Interviewer: The target is a PTS EIIA type-4 domain-containing protein from Bacillota: MKYVVMVSHGEFAPGLHSAVKMMTGDRDDVLSTSLKADMSADEFAANFKELVKDLKAGEDQVILLADILSGSPFTNALSVLDEKGMLEDSLVIAGMNMPLAITAVLMKDNFDDLSVLKDTLLSEGKAGLTEFVVANNDDEDDL

The starting nanobody, numbered sequentially along the chain, is: EVQLVESGGGVVQPGGSLRLSCVASRITVSEKFMAWYRQTPGNQRDWLATIIRVGLPAYADSVKGRFTVSRDNAKNTVYLQMNSLRPEDTALYYCRDLFGAYWGQGTLVTVSS

Predicted structure:
Amino acid sequence: MKYVVMVSHGEFAPGLHSAVKMMTGDRDDVLSTSLKADMSADEFAANFKELVKDLKAGEDQVILLADILSGSPFTNALSVLDEKGMLEDSLVIAGMNMPLAITAVLMKDNFDDLSVLKDTLLSEGKAGLTEFVVANNDDEDDL
Amino acid sequence: EVQLVESGGGVVQPGGSLRLSCVASRITVSEKFMAWYRQTPGNQRDWLATIIRVGLPAYADSVKGRFTVSRDNAKNTVYLQMNSLRPEDTALYYCRDLFGAYWGQGTLVTVSS
């Protein structure tokens, strides 16, 4: 099974997970946890380990989405996945946003090889970061 | 304002097929995650299918293998091809931008003998 697992500082991963649920419904293959302000990195790692405890190397794969590259949630999640022998087969992306996360959830089962999924996720995530520009109606209709 | 007009619903026997259409205005369907939902009375709208901007489809398990989402960018139109229809597919069918707030009137599909 392929699992989408979101990690972050603060309430971002649970918040993003809640928005994903609005679009896709509840899913047993979508998980989240976070490093909260009063939590040590060791407590986060223990919580992450509990979150993924039933996932098995060679049987399950993780698509790990993190808020920021090389932050504490990112680094500790990677260490836990490595301990489980799952990191080499995982897809890991930082800088998650809602288009990226939704695409991961919707499309993960369309790919046996996560390298092709990676390109789609990065494309949709980057396209979701855009400037809104107000149309200039006065230039076209000014008289 | 965004308008989405669903059509192609009707009455069909079990095992039959229908093709739904969704004509969009004020948005460009190729720039959106376009989705199909359905609703029975007294229930929430259920997600069925999405076509993402690069044209790849995703489906709910309940319709996978029976339904196909597609689009025609020149006509700014999204389609739902529904095959092997069952009585439980009877519902009001909607298209929308997955991230949008707009709901049209929908198109009614009735599957009965």

Designer: All the structures and binding changes here come from computation, and none from measurement.

Interviewer: What does F33M do, in the binder's CDR1?

Designer: It is predicted to be harmless. Phe33 rests against the target's Ile102 and Glu124, while methionine keeps Glu124 and trades Ile102 for Thr103. A flexible nonpolar chain apparently serves as well as the ring. The parent sequence, meaning the best so far, stays unchanged.

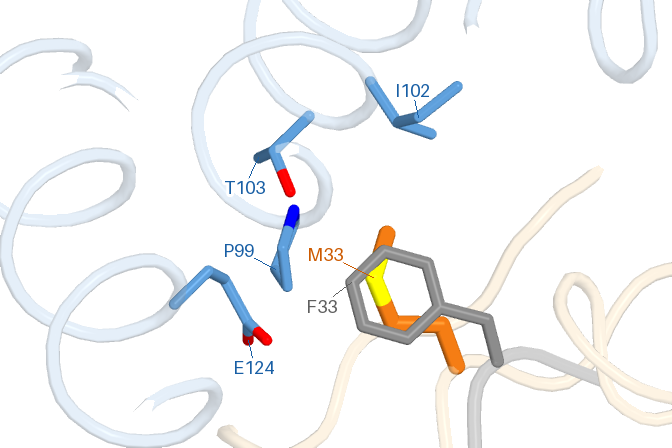
F33M beside target Pro99, Ile102, Thr103 and Glu124, with the old side chain gray, the new one orange and target residues blue. Each close-up shows one of several predicted models, with close polar atoms joined by dashes; some don't hold up in repeat predictions, and the text doesn't count them.

Interviewer: And I52Y, in CDR2?

Designer: That variant is predicted to bind worse and is dropped. Ile52 lies against target Met107 and Glu124, but tyrosine yields no reliable bound model. Its size or its hydroxyl could be responsible.

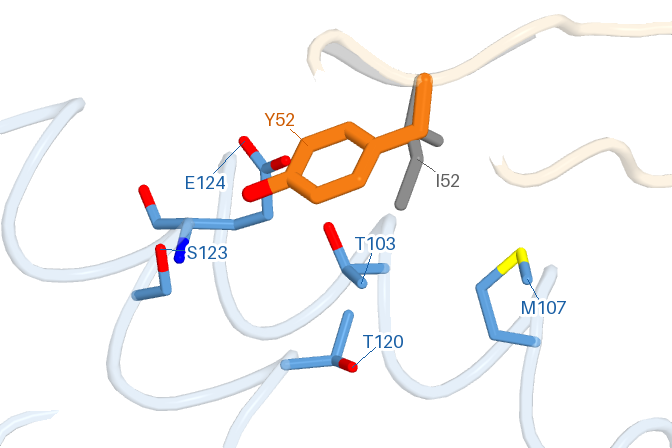
I52Y, overlaid on the parent's pose, near target Thr103, Met107, Thr120 and Glu124.

Interviewer: What about F33M with V54D in CDR2 and L98I in CDR3?

Designer: Together they are expected to enhance affinity, and this becomes the parent sequence. Met33 again meets target Thr103 and Glu124. Asp54 loses valine's faint touch on target Glu124, and Ile98 replaces leucine's packing on target Met23 with light contacts to Met23, Ile102 and Leu106. The binder's Arg53 gains hydrogen bonds to target Ser123. No single substitution can take the credit.

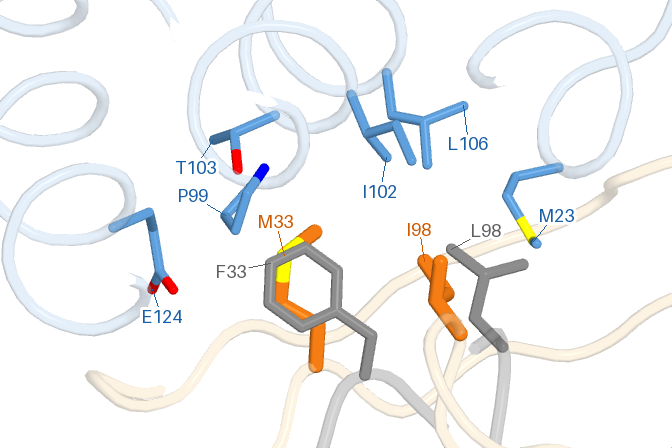
F33M and L98I among target Met23, Ile102, Thr103, Leu106 and Glu124.

Interviewer: How does I52F fare?

Designer: It brings a predicted gain and is carried forward. In this parent Ile52 reaches only target Met107, whereas phenylalanine spans Thr103, Met107, Thr120 and Glu124. The ring probably fills the space between these helical residues better, outweighing the loss of binder Arg53's bonds to target Ser123.

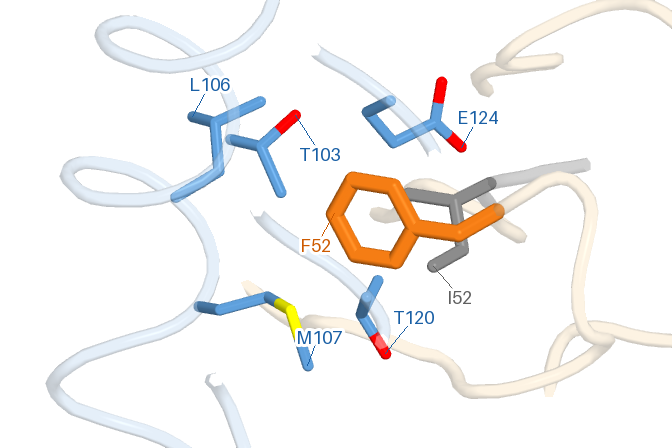
I52F with target Thr103, Met107, Thr120 and Glu124.

Interviewer: Suppose F52Y is paired with P57G, also in CDR2.

Designer: The predicted loss is large, and the contacts don't explain it. Tyr52 touches the same four residues, and Gly57 grazes target Asn110 and Phe111 as proline does. Burying a hydroxyl may be costly, which would fit I52Y too, or glycine may loosen the loop.

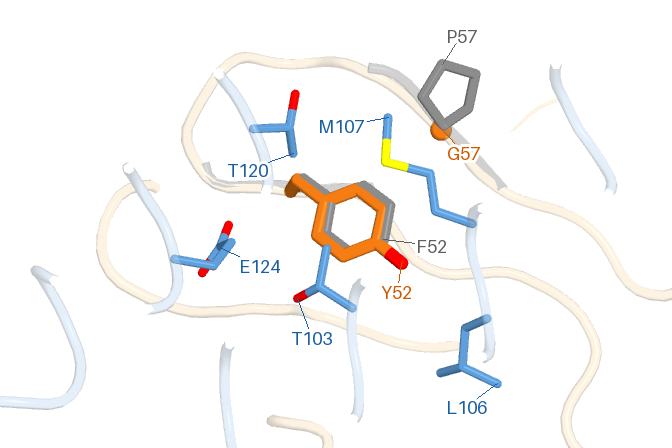
The F52Y and P57G variant near target Thr103, Met107, Thr120 and Glu124.

Interviewer: What happens with R26Y in CDR1 plus D54S?

Designer: They are predicted to impair binding severely. Neither residue at binder position 26 holds a contact. In the current parent, Asp54 packs against target Thr120 and hydrogen-bonds to it, while the shorter serine only brushes it. That lost bond is a plausible cause, though R26Y may contribute.

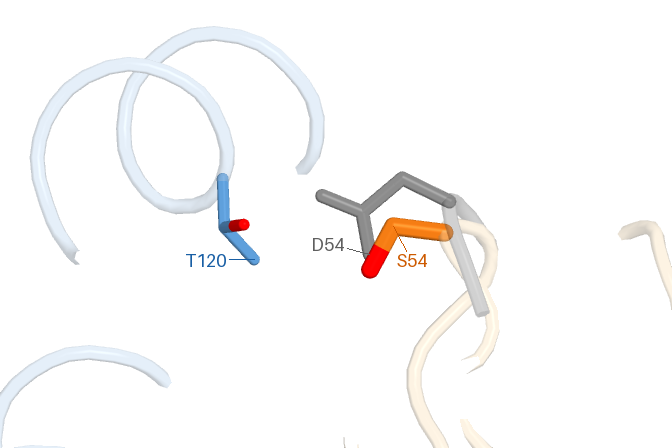
D54S beside target Thr120.

Interviewer: And R26I, D54N and P57W together?

Designer: Affinity is expected to stay about level, so the parent sequence stands. Ile26 makes no lasting contact, Asn54 keeps the hydrogen bond to target Thr120, and Trp57 settles against target Phe111. This suggests that the bond matters more than aspartate's charge, although the substitutions could be offsetting one another.

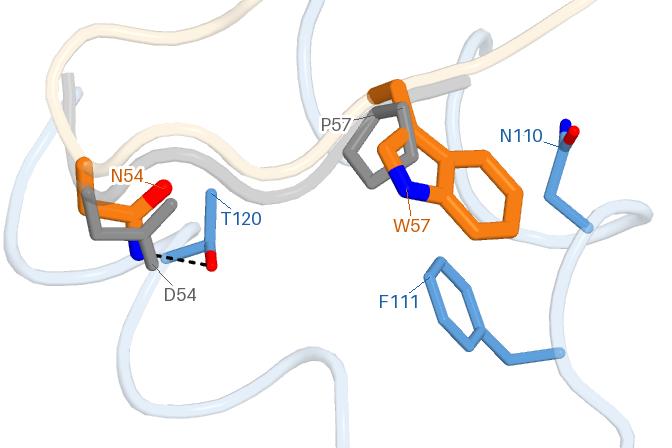
P57W and D54N with target Asn110, Phe111 and Thr120.

Interviewer: What of R53W, D54E and P57V, all in CDR2?

Designer: This variant is predicted to bind much worse, and it has no dependable docked structure. The parent's Arg53 forms a salt bridge and a backbone hydrogen bond with target Glu124 and lies against Ala127. Tryptophan cannot supply that charge, and the longer Glu54 may fit poorly at target Thr120, but the effects cannot be separated.

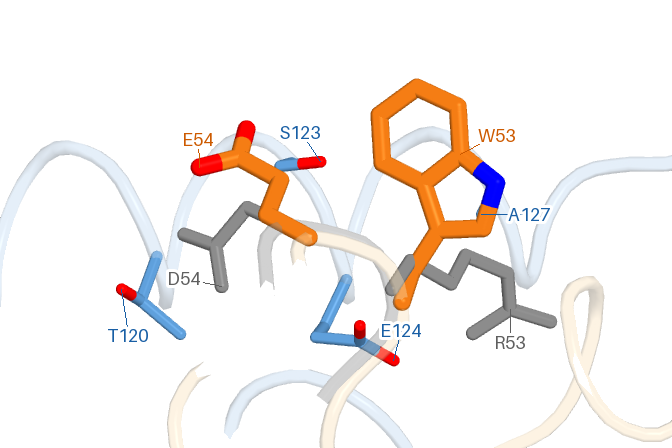
R53W and D54E near target Thr120, Ser123, Glu124 and Ala127.

Interviewer: How about R53L with Y59H, in the same loop?

Designer: The pair is predicted to be very harmful. Leu53 retains the backbone bond and packing with target Glu124 but loses the salt bridge and the Ala127 contact. His59 preserves tyrosine's backbone bond to target Asn110. The missing arginine is therefore the likelier cause, as it may be with R53W.

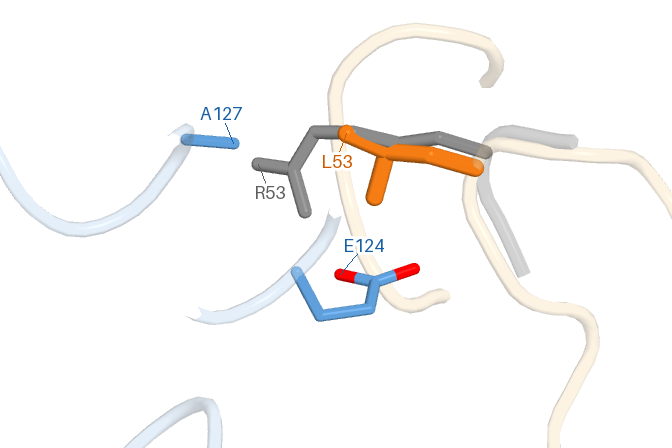
R53L beside target Glu124 and Ala127.

Interviewer: What do F99L and A101P do in CDR3?

Designer: They are predicted to improve binding, and both join the parent sequence. The binder's Phe99 touches target Met23, Met98, Pro99 and Ile102, yet leucine keeps only Pro99. Binder position 101 has no stable contact either way. The contacts don't account for the gain; perhaps proline steadies the loop, or leucine fits with less strain.

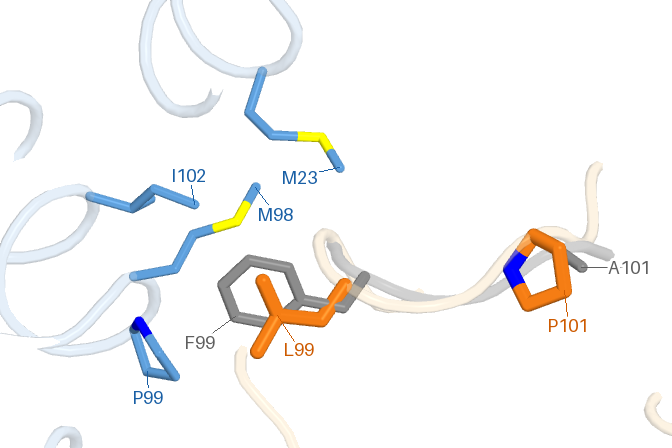
F99L and A101P near target Met23, Met98, Pro99 and Ile102.

Interviewer: And M33Y, L56G and I98F, one in each CDR?

Designer: They are expected to reduce affinity sharply, with no trustworthy complex emerging. In the parent, Met33 touches target Pro99 and Glu124, Leu56 covers Met107, and Ile98 sits lightly by Met23, Ile102 and Leu106. Glycine removes a hydrophobic contact and the two rings may crowd the surface, so any of them could be at fault.

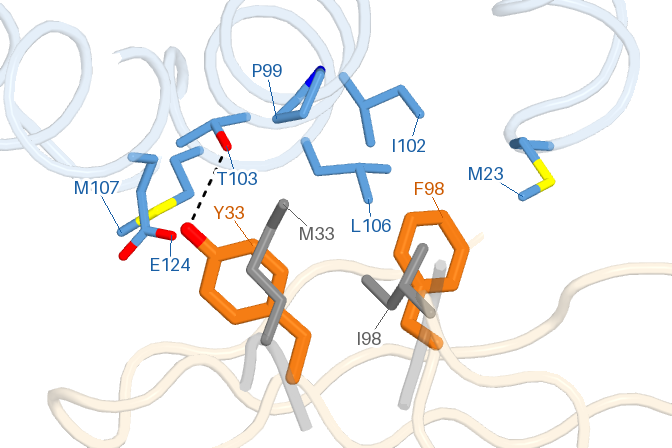
M33Y and I98F among target Met23, Pro99, Ile102, Leu106 and Glu124.

Interviewer: What about Y59F alone?

Designer: It is predicted to make little difference and is not adopted. Phe59 makes the same backbone hydrogen bond to target Asn110, so the hydroxyl looks dispensable.

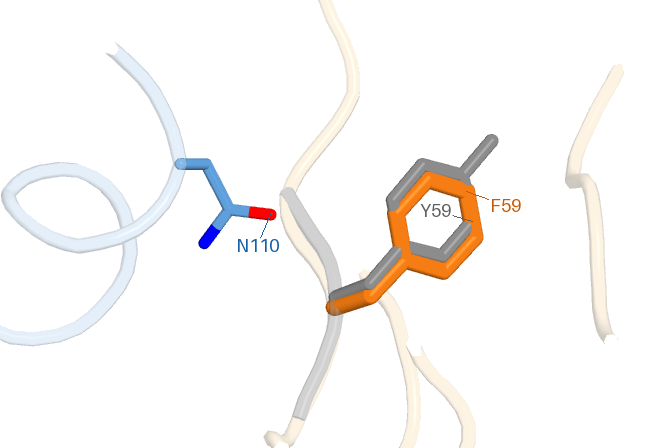
Y59F beside target Asn110.

Interviewer: How do P57T and A58Y turn out, in CDR2?

Designer: There is a large predicted loss, and the binder finds no convincing placement. The parent's Pro57 skims target Asn110 and Phe111, and Ala58 sits close to Leu106, Met107 and Asn110. A tyrosine may not fit where a methyl group does, though threonine could also alter the loop.

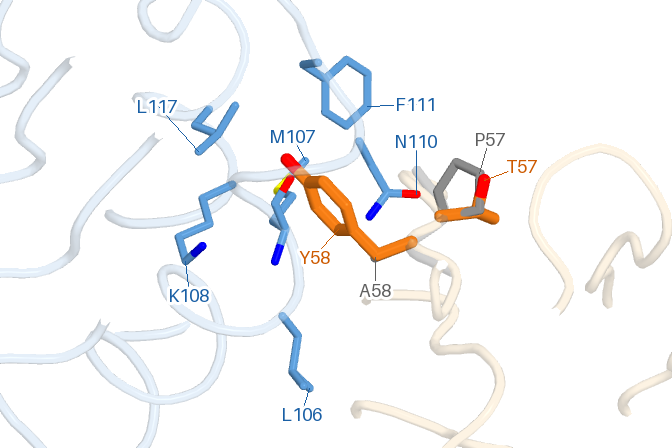
A58Y and P57T, overlaid on the parent's pose, near target Leu106, Met107, Asn110 and Phe111.

Interviewer: And A58F with Y59W?

Designer: That is also predicted to bind far worse, again without a reliable bound model. Both variants with a ring at binder position 58 fare badly, which suggests little room beside target Leu106 and Met107. Tryptophan might also disturb the backbone bond to target Asn110.

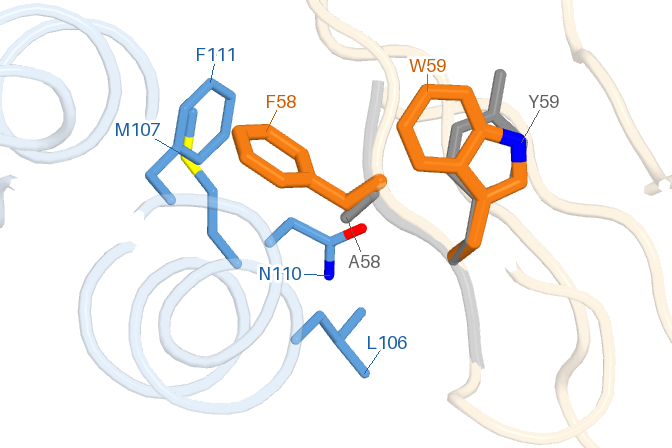
A58F and Y59W, overlaid on the parent's pose, near target Leu106, Met107, Asn110 and Phe111.

Interviewer: What follows from M33V, F52L and L99F?

Designer: The combination is predicted to be strongly harmful. Val33 loses target Pro99 and only grazes Glu124, while Leu52 keeps just Met107 of the ring's four partners. The binder's Arg53 also loses its backbone bond to target Glu124 and its packing there and on Ala127. Phe99 adds target Ile102, apparently without compensating.

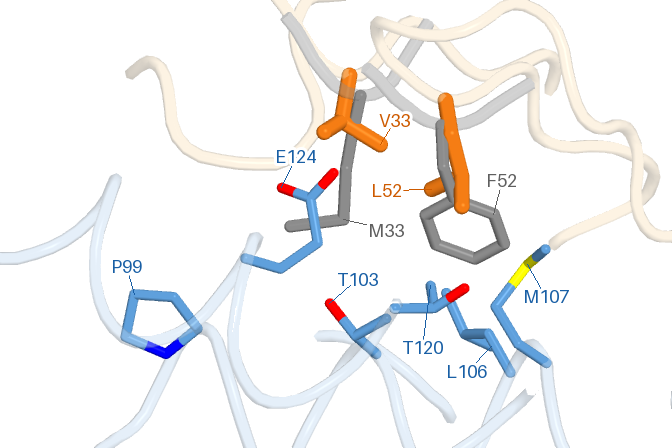
F52L and M33V with target Pro99, Thr103, Met107, Thr120 and Glu124.

Interviewer: What about F52Q, D54N and P57E?

Designer: These are predicted to impair binding. Gln52 reaches only target Met107, Asn54 keeps its bond to Thr120, and Glu57 makes only glancing contacts. The binder's Arg53 shifts toward target Ser123, losing its backbone bond to Glu124. I infer that the ring at 52 helps position its neighbor, though Glu57 may add to the loss.

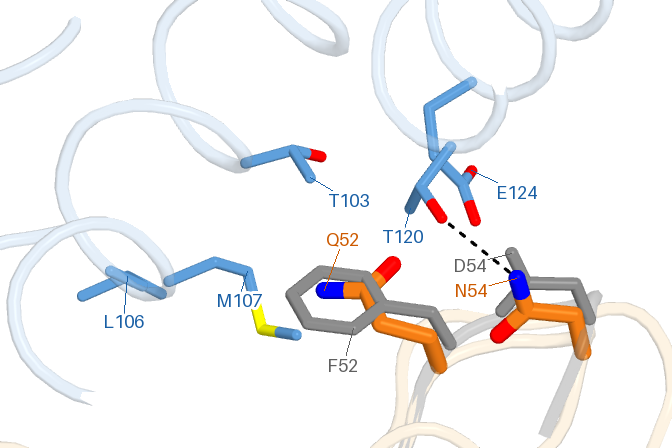
F52Q and D54N near target Thr103, Met107, Thr120 and Glu124.

Interviewer: And M33F, F52I and L99F, which restore three starting residues?

Designer: Affinity is expected to fall steeply. Phe33 swaps target Pro99 for Thr103, and Phe99 adds Met98 and Ile102, but Ile52 holds only Met107. The binder's Arg53 again loses its backbone bond and packing. The result agrees with the earlier predicted gain from I52F, although it doesn't isolate that position.

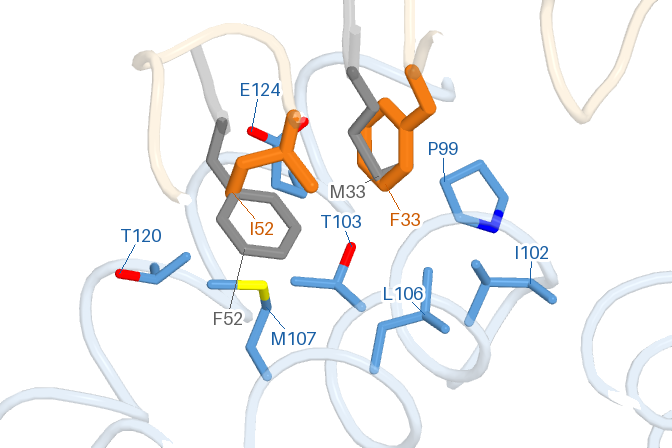
F52I and M33F among target Pro99, Thr103, Met107, Thr120 and Glu124.

Interviewer: What does R96F do, at the base of CDR3?

Designer: It is predicted to be helpful and is kept. Arg96 has no persistent contact, whereas phenylalanine packs against target Met23, whose nonpolar side chain probably suits a ring better than a charge. The binder's framework Tyr37 gains a hydrogen bond to that methionine's backbone, and Ile98 closes on target Ile102, though Met33 loses target Pro99.

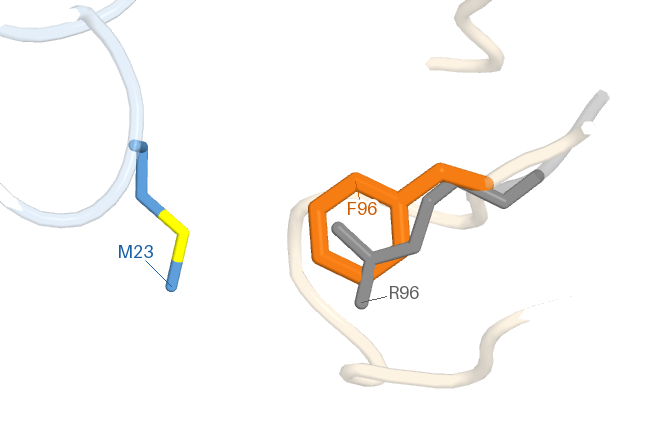
R96F beside target Met23.

Interviewer: Which design is best overall?

Designer: That one, carrying F33M, I52F, V54D, R96F, L98I, F99L and A101P. It is predicted to bind far better than the start, with a confidently modelled interface. Its sequence is: EVQLVESGGGVVQPGGSLRLSCVASRITVSEKMMAWYRQTPGNQRDWLATIFRDGLPAYADSVKGRFTVSRDNAKNTVYLQMNSLRPEDTALYYCFDILGPYWGQGTLVTVSS

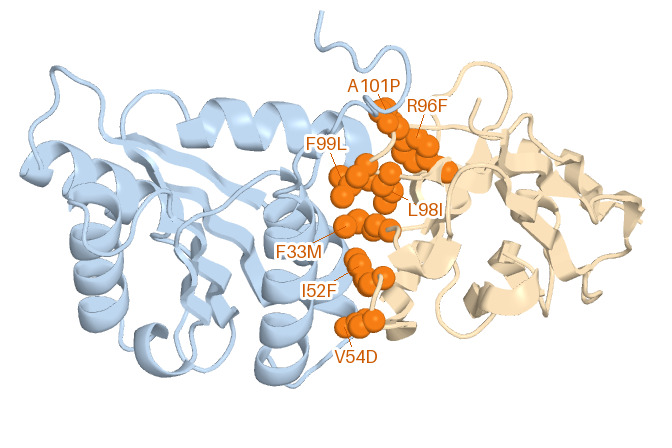
The final complex, with the target pale blue, the binder pale orange and side chains that differ from the start as orange spheres.

Interviewer: So what does this target want from a binder?

Designer: The predictions favor nonpolar cover for its helical surface. The clearest cases are phenylalanine at binder position 52, spanning target Thr103, Met107, Thr120 and Glu124, and another at 96, against target Met23. The binder's Trp47, Leu56, Ile98 and Leu99 extend that cover over target Leu106, Phe111, Ile102 and Pro99, and Met33 rests on target Glu124.

Around this patch, they favor arginine at binder position 53 by target Glu124, and aspartate or possibly asparagine at 54 to bond with target Thr120. Hydrogen bonds from binder Tyr37, Tyr59 and Lys64 to target Met23, Asn110 and Asp109 complete the interface, each involving backbone atoms.

They disfavor tyrosine or nonaromatic residues at binder position 52. Judging only from combined substitutions, they also argue against rings at 58, hydrophobic replacements for Arg53 and serine at 54.